User: The target is cell division protein ZapA from Eubacteriales.

Target sequence: MPERVTVHINGRDFNIRSEYDEKYVSDIAYYVNKLIKDLLANNPRLDSLMATTLATVNVTDELFKAQKKLSEYENTPINKSAEYMDLNEAYQEALKKIEKLQEELNNKADELVKTKLNTEDLYQQLSRIKEGTSQDSDSKTIKNNNKKNNNNNNVK

Starting minibinder: SKKKLSKKQKKRIKELKKLMKENHKKFIKEWLKKQEEIYKKGGKASEKDEDEAIMMLFDFVLRQRKLFKKIKAI

Here is the predicted structure of the unmutated complex.
Amino acid sequence: MPERVTVHINGRDFNIRSEYDEKYVSDIAYYVNKLIKDLLANNPRLDSLMATTLATVNVTDELFKAQKKLSEYENTPINKSAEYMDLNEAYQEALKKIEKLQEELNNKADELVKTKLNTEDLYQQLSRIKEGTSQDSDSKTIKNNNKKNNNNNNVK
Amino acid sequence: SKKKLSKKQKKRIKELKKLMKENHKKFIKEWLKKQEEIYKKGGKASEKDEDEAIMMLFDFVLRQRKLFKKIKAI
């Protein structure tokens, strides 16, 4: 019967049903937790998702090296393996996508701040017109649609 | 190794290596799919997204290291 084991990873507790024995599960949880915490400590700008992603790269690289050692013992060629090349390329592409998306998100945030400041400036100009000469300065038509690009196509 | 492996042992090692490769491919595919889902939500991972990513990595390490240990025990 599978046991439930509580493990602690990256400041969170997980209650896991596992087919593996409790000591093994705990040893792996300690290893994964250490990888993530070491990445966060050495790179304070990382968030938890990115640290976990980089820990994944480290784990896959370690497993590839272990498989290579085992293959050398069995005399099985692994260097021609397209698997390693494909996995590494896919991971590097995912990292580039994440960086590009973060940059695009920052640019959109900057555009929102700029639009807010322009709107505030228009309200101040309206207030001066109301206090000064009150000929029919029709500022009701100043509203434009250039703020309406919230439907972003998530690009690479 | 000093000891010759039997045909049955060699077949078992090949089966375990095949399982490791299949698990690795599946994990990378699922991991990339998770990253794309986060991207579609504006690139900001929720706490649930972070927990799921941690558990995907943890489960993958559990599976792969156990298979590796089984091969070494042969």

Reply: Every structure, outcome and effect on binding described here is a computational prediction rather than a measurement.

User: What does F58M+R65I do to the starting design?

Reply: It ranks far worse. In the binder's second helix, Phe58 sits among the target's Ile9, Ile16, Val25, Ile28 and Ala29, while Arg65 rests against target Tyr31. The variant has no reliable pose. Flexible methionine may fill that hydrophobic pocket less well than a ring, but either swap could be responsible.

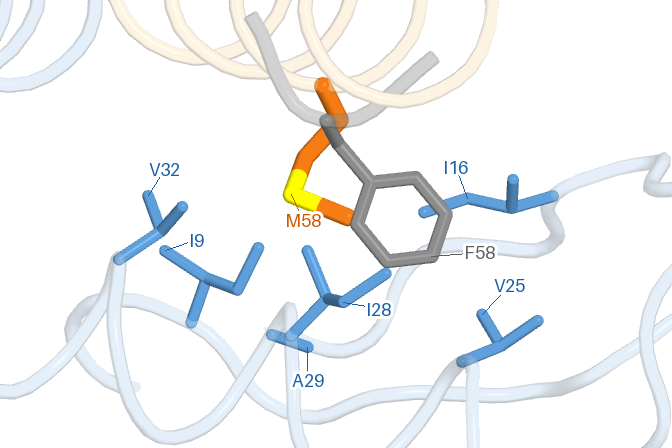
F58M near target Ile9, Ile16, Val25, Ile28 and Ala29, with the old side chain gray, the new one orange and target residues blue. These views use one predicted model apiece and draw its polar contacts as dashes; the description keeps to bonds found in a majority of the models.

User: How about E47Y+D51F, early in the second helix?

Reply: This also ranks far worse. Binder Glu47 and Asp51 both form salt bridges with target Arg12, and Asp51 touches target Phe14. With aromatics there, no dependable pose emerges, plausibly because the arginine loses acidic partners.

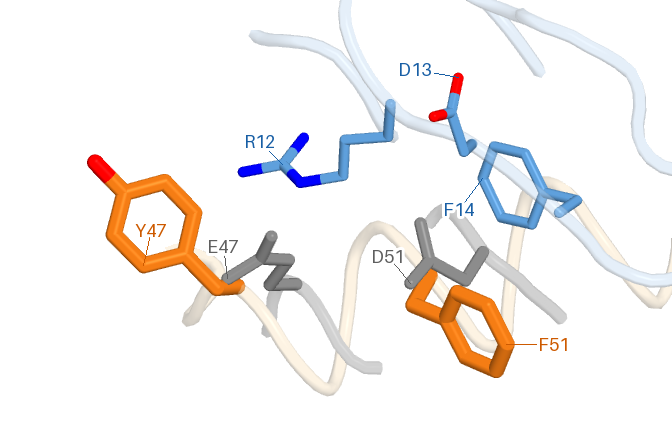
E47Y+D51F with target Arg12, Asp13 and Phe14.

User: And F60M+I74V?

Reply: The pair ranks worse, so the starting design stays. Binder Phe60, in the second helix, lies against target Thr60 and Leu63, whereas methionine only grazes Val59 and Thr60. The binder's first helix also loses contact with target Gln67 and Leu87. Neither residue at the binder's tip, position 74, steadily touches the target, but that alone does not clear the valine.

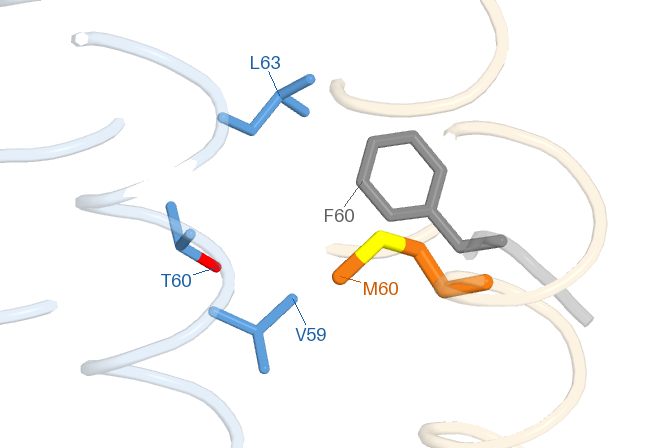
F60M with target Val59, Thr60 and Leu63.

User: What happens with F60N+L62Y?

Reply: It ranks far worse. Binder Leu62 nestles among target Tyr20, Tyr24, Val25 and Ile28, and its backbone hydrogen-bonds to Tyr24. The variant's placement is too uncertain to give contacts. Tyrosine could crowd that site, or polar asparagine could be a poor neighbor for target Leu63.

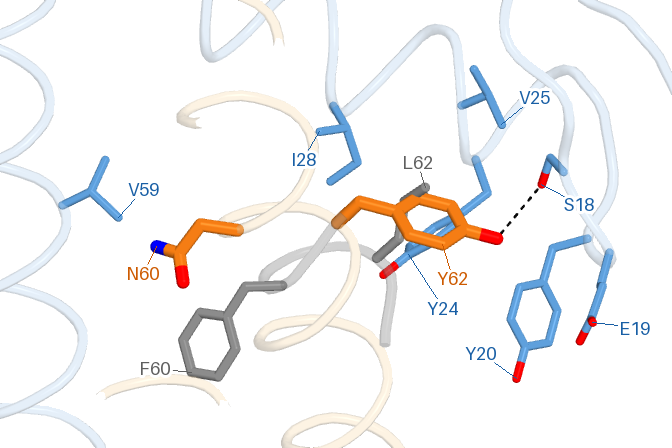
F60N+L62Y with target Tyr20, Tyr24, Val25, Ile28 and Val59.

User: What about K21L+F60M?

Reply: That ranks far better and becomes the best design so far. In the binder's first helix, Lys21 touches target Glu83, and leucine reaches Tyr84 as well. Binder Met60 moves onto target Val59. The binder's His24 gains target Leu63 and its Lys25 gains Leu87, though its Trp31 leaves Thr52.

Leucine against an aromatic ring is a plausible source of the gain, since F60M ranks worse when paired with I74V. Still, neither swap is tested alone.

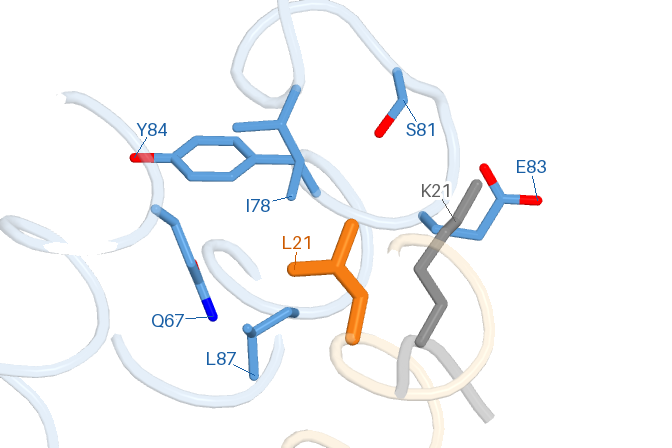
K21L with target Gln67, Glu83, Tyr84 and Leu87.

User: Building on that, what does I13L+K18L do?

Reply: The ranking is about the same, and neither swap is kept. In the first helix, binder Ile13 touches target Glu74, but leucine there has no steady partner. Binder Leu18 still touches target Glu83, without the salt bridge that Lys18 makes. These contacts seem to contribute little.

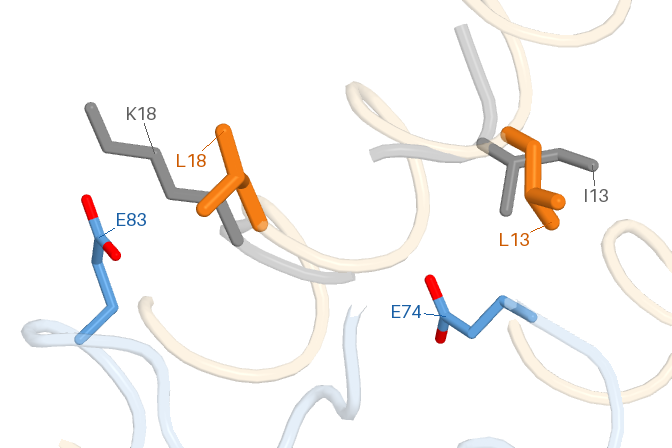
I13L+K18L with target Glu74 and Glu83.

User: And I54G by itself?

Reply: It ranks far worse. Binder Ile54, in the second helix, leans on the target's strand residues Ile9 and Phe14, while glycine merely brushes Ile9 and Val32. The salt bridge from binder Glu50 to target Arg12 goes too, as do nearby contacts with target Ile16 and Tyr24. Glycine probably leaves a hydrophobic cavity and may loosen the helix.

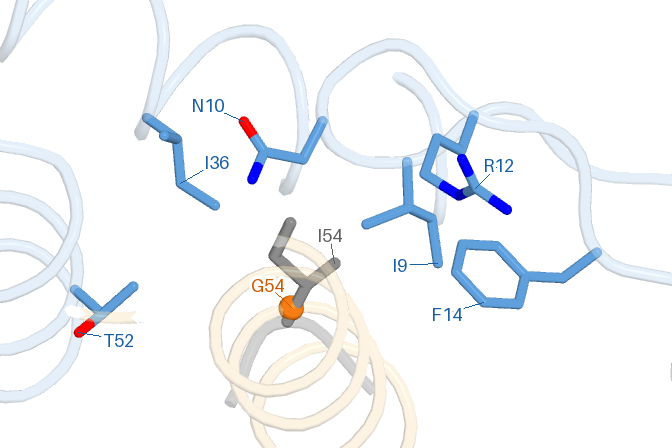
I54G with target Ile9, Asn10, Arg12 and Phe14.

User: How does V61F fare?

Reply: It comes out about level and is not kept. Binder Val61 meets target Ile28, Tyr31, Val32 and Val59. Phenylalanine gives up Ile28 but reaches Leu35 and Glu62. Other contacts are traded too, including the loss of binder Glu47's salt bridge to target Arg12. The site appears to have room for a ring without rewarding it.

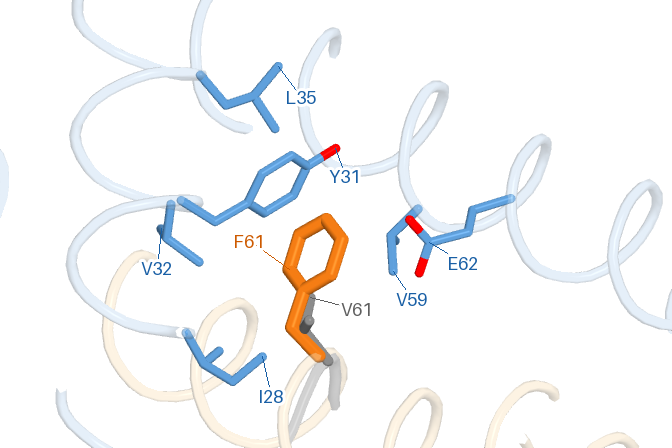
V61F with target Ile28, Tyr31, Val32, Leu35, Val59 and Glu62.

User: What about E50P?

Reply: The variant ranks far worse. Binder Glu50 pairs with target Arg12 and touches Ser48, and with proline no trustworthy pose is found. Proline removes the charge and cannot donate a helical backbone hydrogen bond, so either effect could matter.

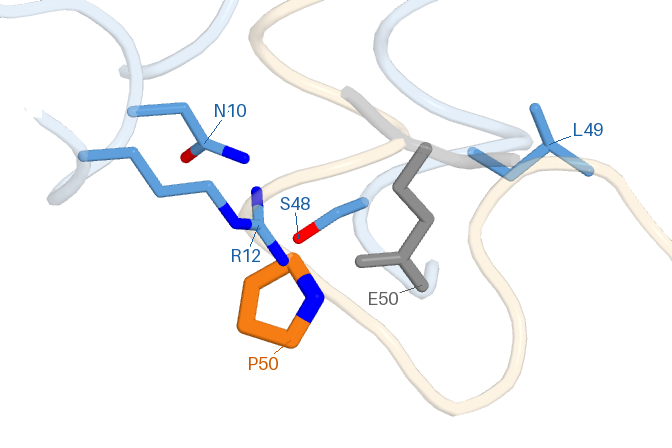
E50P, laid onto the earlier design's pose, with target Asn10, Arg12, Ser48 and Leu49.

User: And M55L, further along that helix?

Reply: The ranking hardly moves, so methionine stays. Binder Met55 touches target Phe14 and Ile16, and the shorter leucine keeps only Phe14. Binder Arg65 gains a hydrogen bond to target Tyr31, while binder Val61 loses Val32. Either hydrophobic side chain seems adequate here.

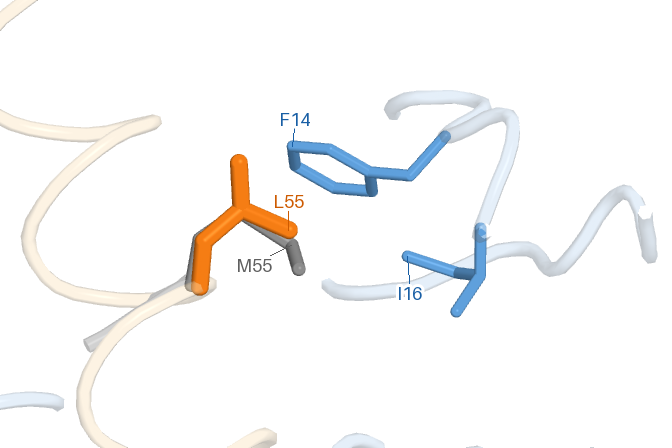
M55L with target Phe14 and Ile16.

User: What does K66F do?

Reply: It ranks better and is carried forward into the best design so far. Late in the second helix, binder Lys66 lies against target Tyr20 and Tyr24, with a backbone hydrogen bond to Tyr24. Phenylalanine keeps all of this. Since the partners are unchanged, the likely explanation is that a ring suits those tyrosines better than a flexible, charged chain does.

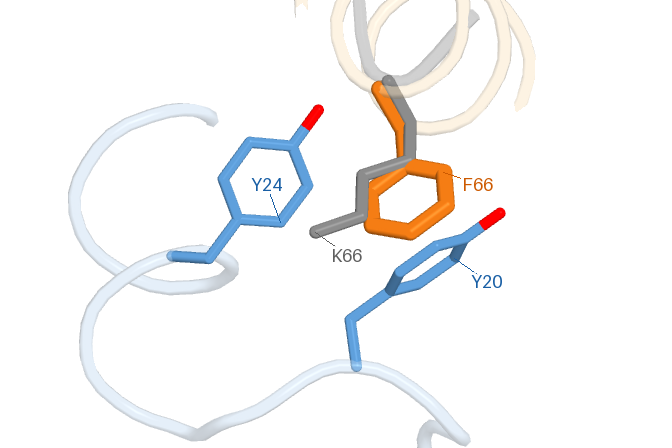
K66F with target Tyr20 and Tyr24.

User: How about K17L+Q35L, both in the first helix?

Reply: Together they rank worse. Binder Lys17 runs along target Gln67 and Leu70 and forms a salt bridge with Glu74, whereas leucine touches Gln67 and Ile78. Binder Gln35 hydrogen-bonds to target Thr52 and touches Ile98, whereas leucine meets Leu49. Binder Tyr39 also loses its hydrogen bond to target Gln102. The new hydrophobic contacts apparently do not repay the lost polar ones.

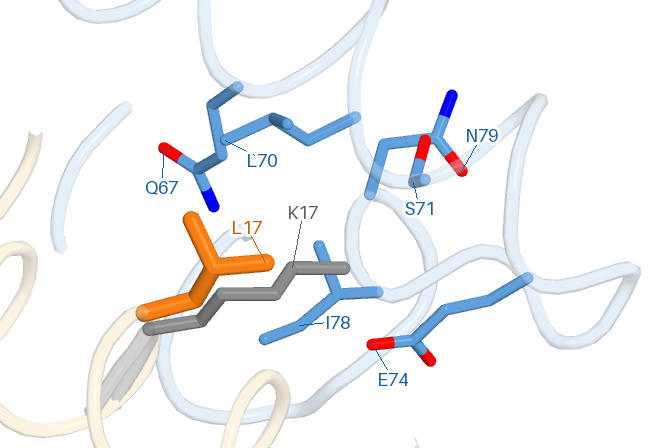
K17L with target Gln67, Leu70, Glu74 and Ile78.

User: And A45P+V61A?

Reply: This ranks far worse, and the pose shifts. In the loop between the binder's helices, Ala45 skims target Ser48, while proline meets Leu49. Shrinking binder Val61 to alanine keeps target Tyr31 but loses Ile28 and Val32. Given that phenylalanine is tolerated there, the site may need a minimum of bulk, although a stiffer loop could also explain the result.

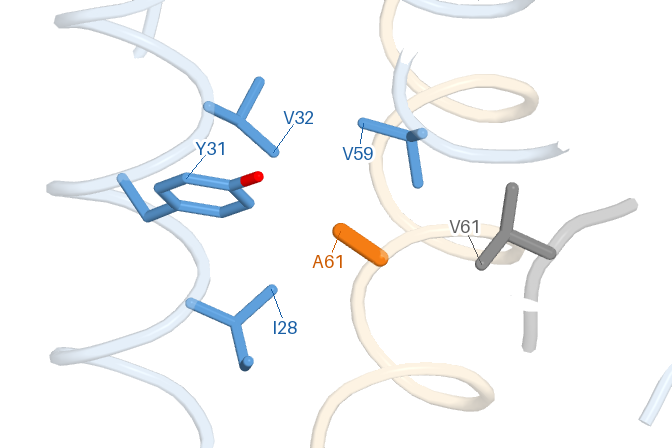
V61A, with the old binder laid onto the new pose, and target Ile28, Tyr31, Val32 and Val59.

User: What happens with Q64L+R65F in the second helix?

Reply: It ranks far worse, again with a shifted pose. Binder Leu64 sits more fully against target Leu63 than glutamine does. Phe65 keeps the contacts binder Arg65 makes with target Ile28 and Tyr31, but cannot supply its hydrogen bond to Tyr31. Further off, binder Lys18 loses target Glu83. Both variants that replace Arg65 fare badly, which hints at its value, but each carries another swap.

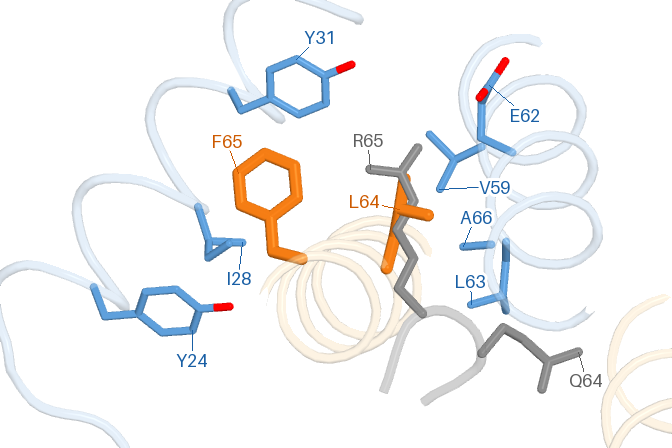
Q64L+R65F, with the old binder laid onto the new pose, and target Ile28, Tyr31 and Leu63.

User: What about Y39E+M60F?

Reply: That combination ranks worse. Late in the first helix, binder Tyr39 lies among target Leu49, Leu101, Gln102 and Leu105 and hydrogen-bonds to Gln102. Glutamate holds none of them steadily, and its charge is probably ill suited to the leucines. Restoring binder Phe60 trades target Val59 for Leu63, and its share of the decline is unclear.

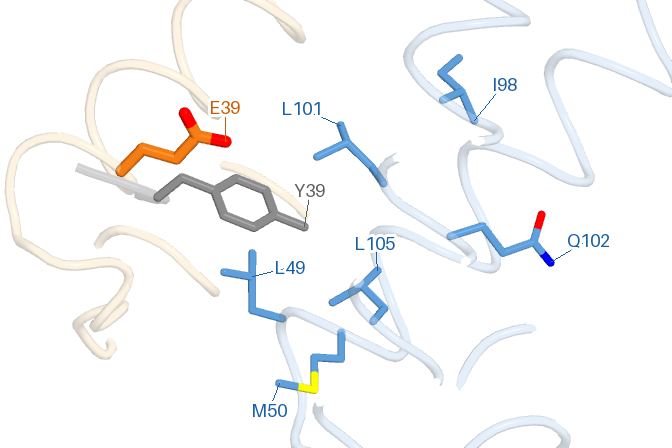
Y39E with target Leu49, Leu101, Gln102 and Leu105.

User: And F27I+A53K?

Reply: It ranks about the same and is not adopted. In the first helix, binder Phe27 touches target Thr56, a contact isoleucine drops. In the second, Lys53 keeps alanine's contact with target Thr52 and adds a hydrogen bond to Ser48, while binder Glu50 loses both Ser48 and Arg12. Gains and losses may cancel.

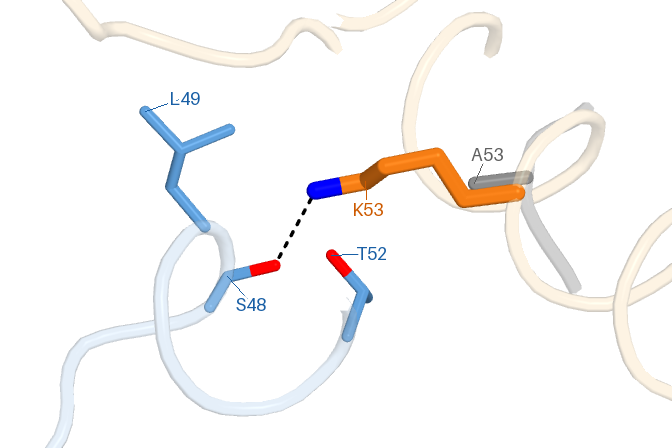
A53K with target Ser48, Leu49 and Thr52.

User: How does Y39S fare?

Reply: It ranks worse. Serine loses the binder tyrosine's hold on target Leu49, Leu101, Gln102 and Leu105, and binder Lys17 slips off target Gln67 and Leu70. This lone swap shows that Tyr39 matters to the prediction. Both serine and glutamate lose the patch, so the large ring is probably what counts.

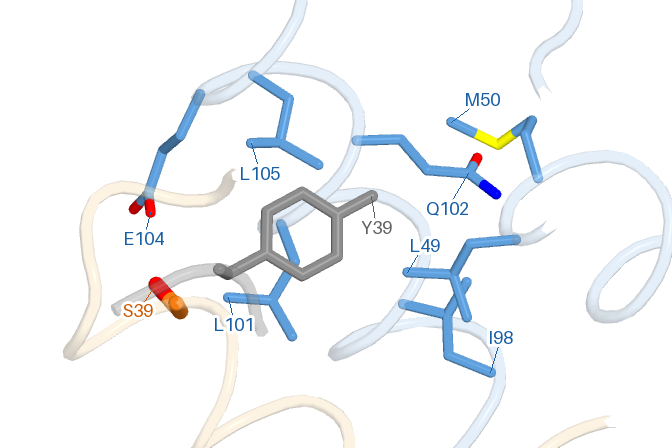
Y39S with target Leu49, Leu101, Gln102 and Leu105.

User: What does K17L do alone?

Reply: On its own it ranks worse. Binder Lys17's salt bridge to target Glu74 and its contacts with Gln67 and Leu70 vanish, leaving leucine with no steady partner. The bridge is missing in both Leu17 variants, which suggests the site prefers a long chain with a positive tip.

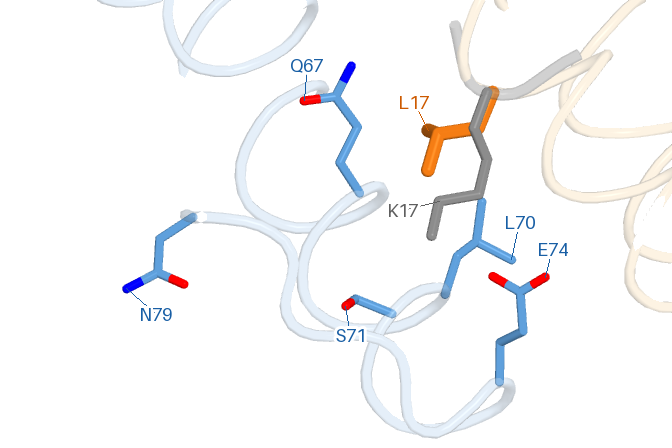
K17L with target Gln67, Leu70 and Glu74.

User: Which design is best overall?

Reply: The one carrying K21L+F60M+K66F. It ranks far better than the start, and its interface is predicted with confidence.

Final sequence: SKKKLSKKQKKRIKELKKLMLENHKKFIKEWLKKQEEIYKKGGKASEKDEDEAIMMLFDMVLRQRFLFKKIKAI

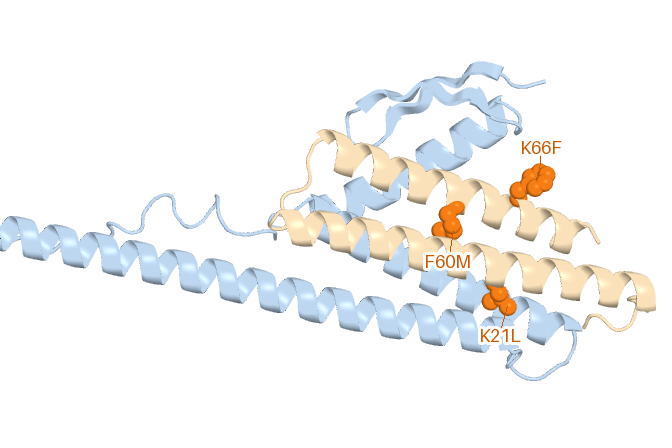
The whole final complex, with the target pale blue, the binder pale orange and the side chains that differ from the start as orange spheres.

User: What does this target want from a binder?

Reply: The predictions favor a hydrophobic face on the binder's second helix, with Ile54 against target Ile9 and Phe14, and an aromatic at 66 beside target Tyr20 and Tyr24. Binder Phe58, Leu62 and Arg65 look worth keeping, though the evidence comes from paired swaps. Position 55 accepts methionine or leucine, and 61 accepts valine or phenylalanine.

On the first helix, they favor Tyr39 in the target's leucine patch and Lys17 beside target Glu74. Binder Leu21, against target Tyr84, is favored in combination with Met60. Acidic residues at binder positions 47, 50 and 51 suit target Arg12, although individual salt bridges can lapse at little predicted cost.

Avoid glycine at 54, proline at 50, small or acidic residues at 39, leucine at 17, and aromatics at 47 and 51 together. Added hydrophobic bulk seems most useful beside the target's tyrosines, provided it sacrifices no hydrogen bond or salt bridge.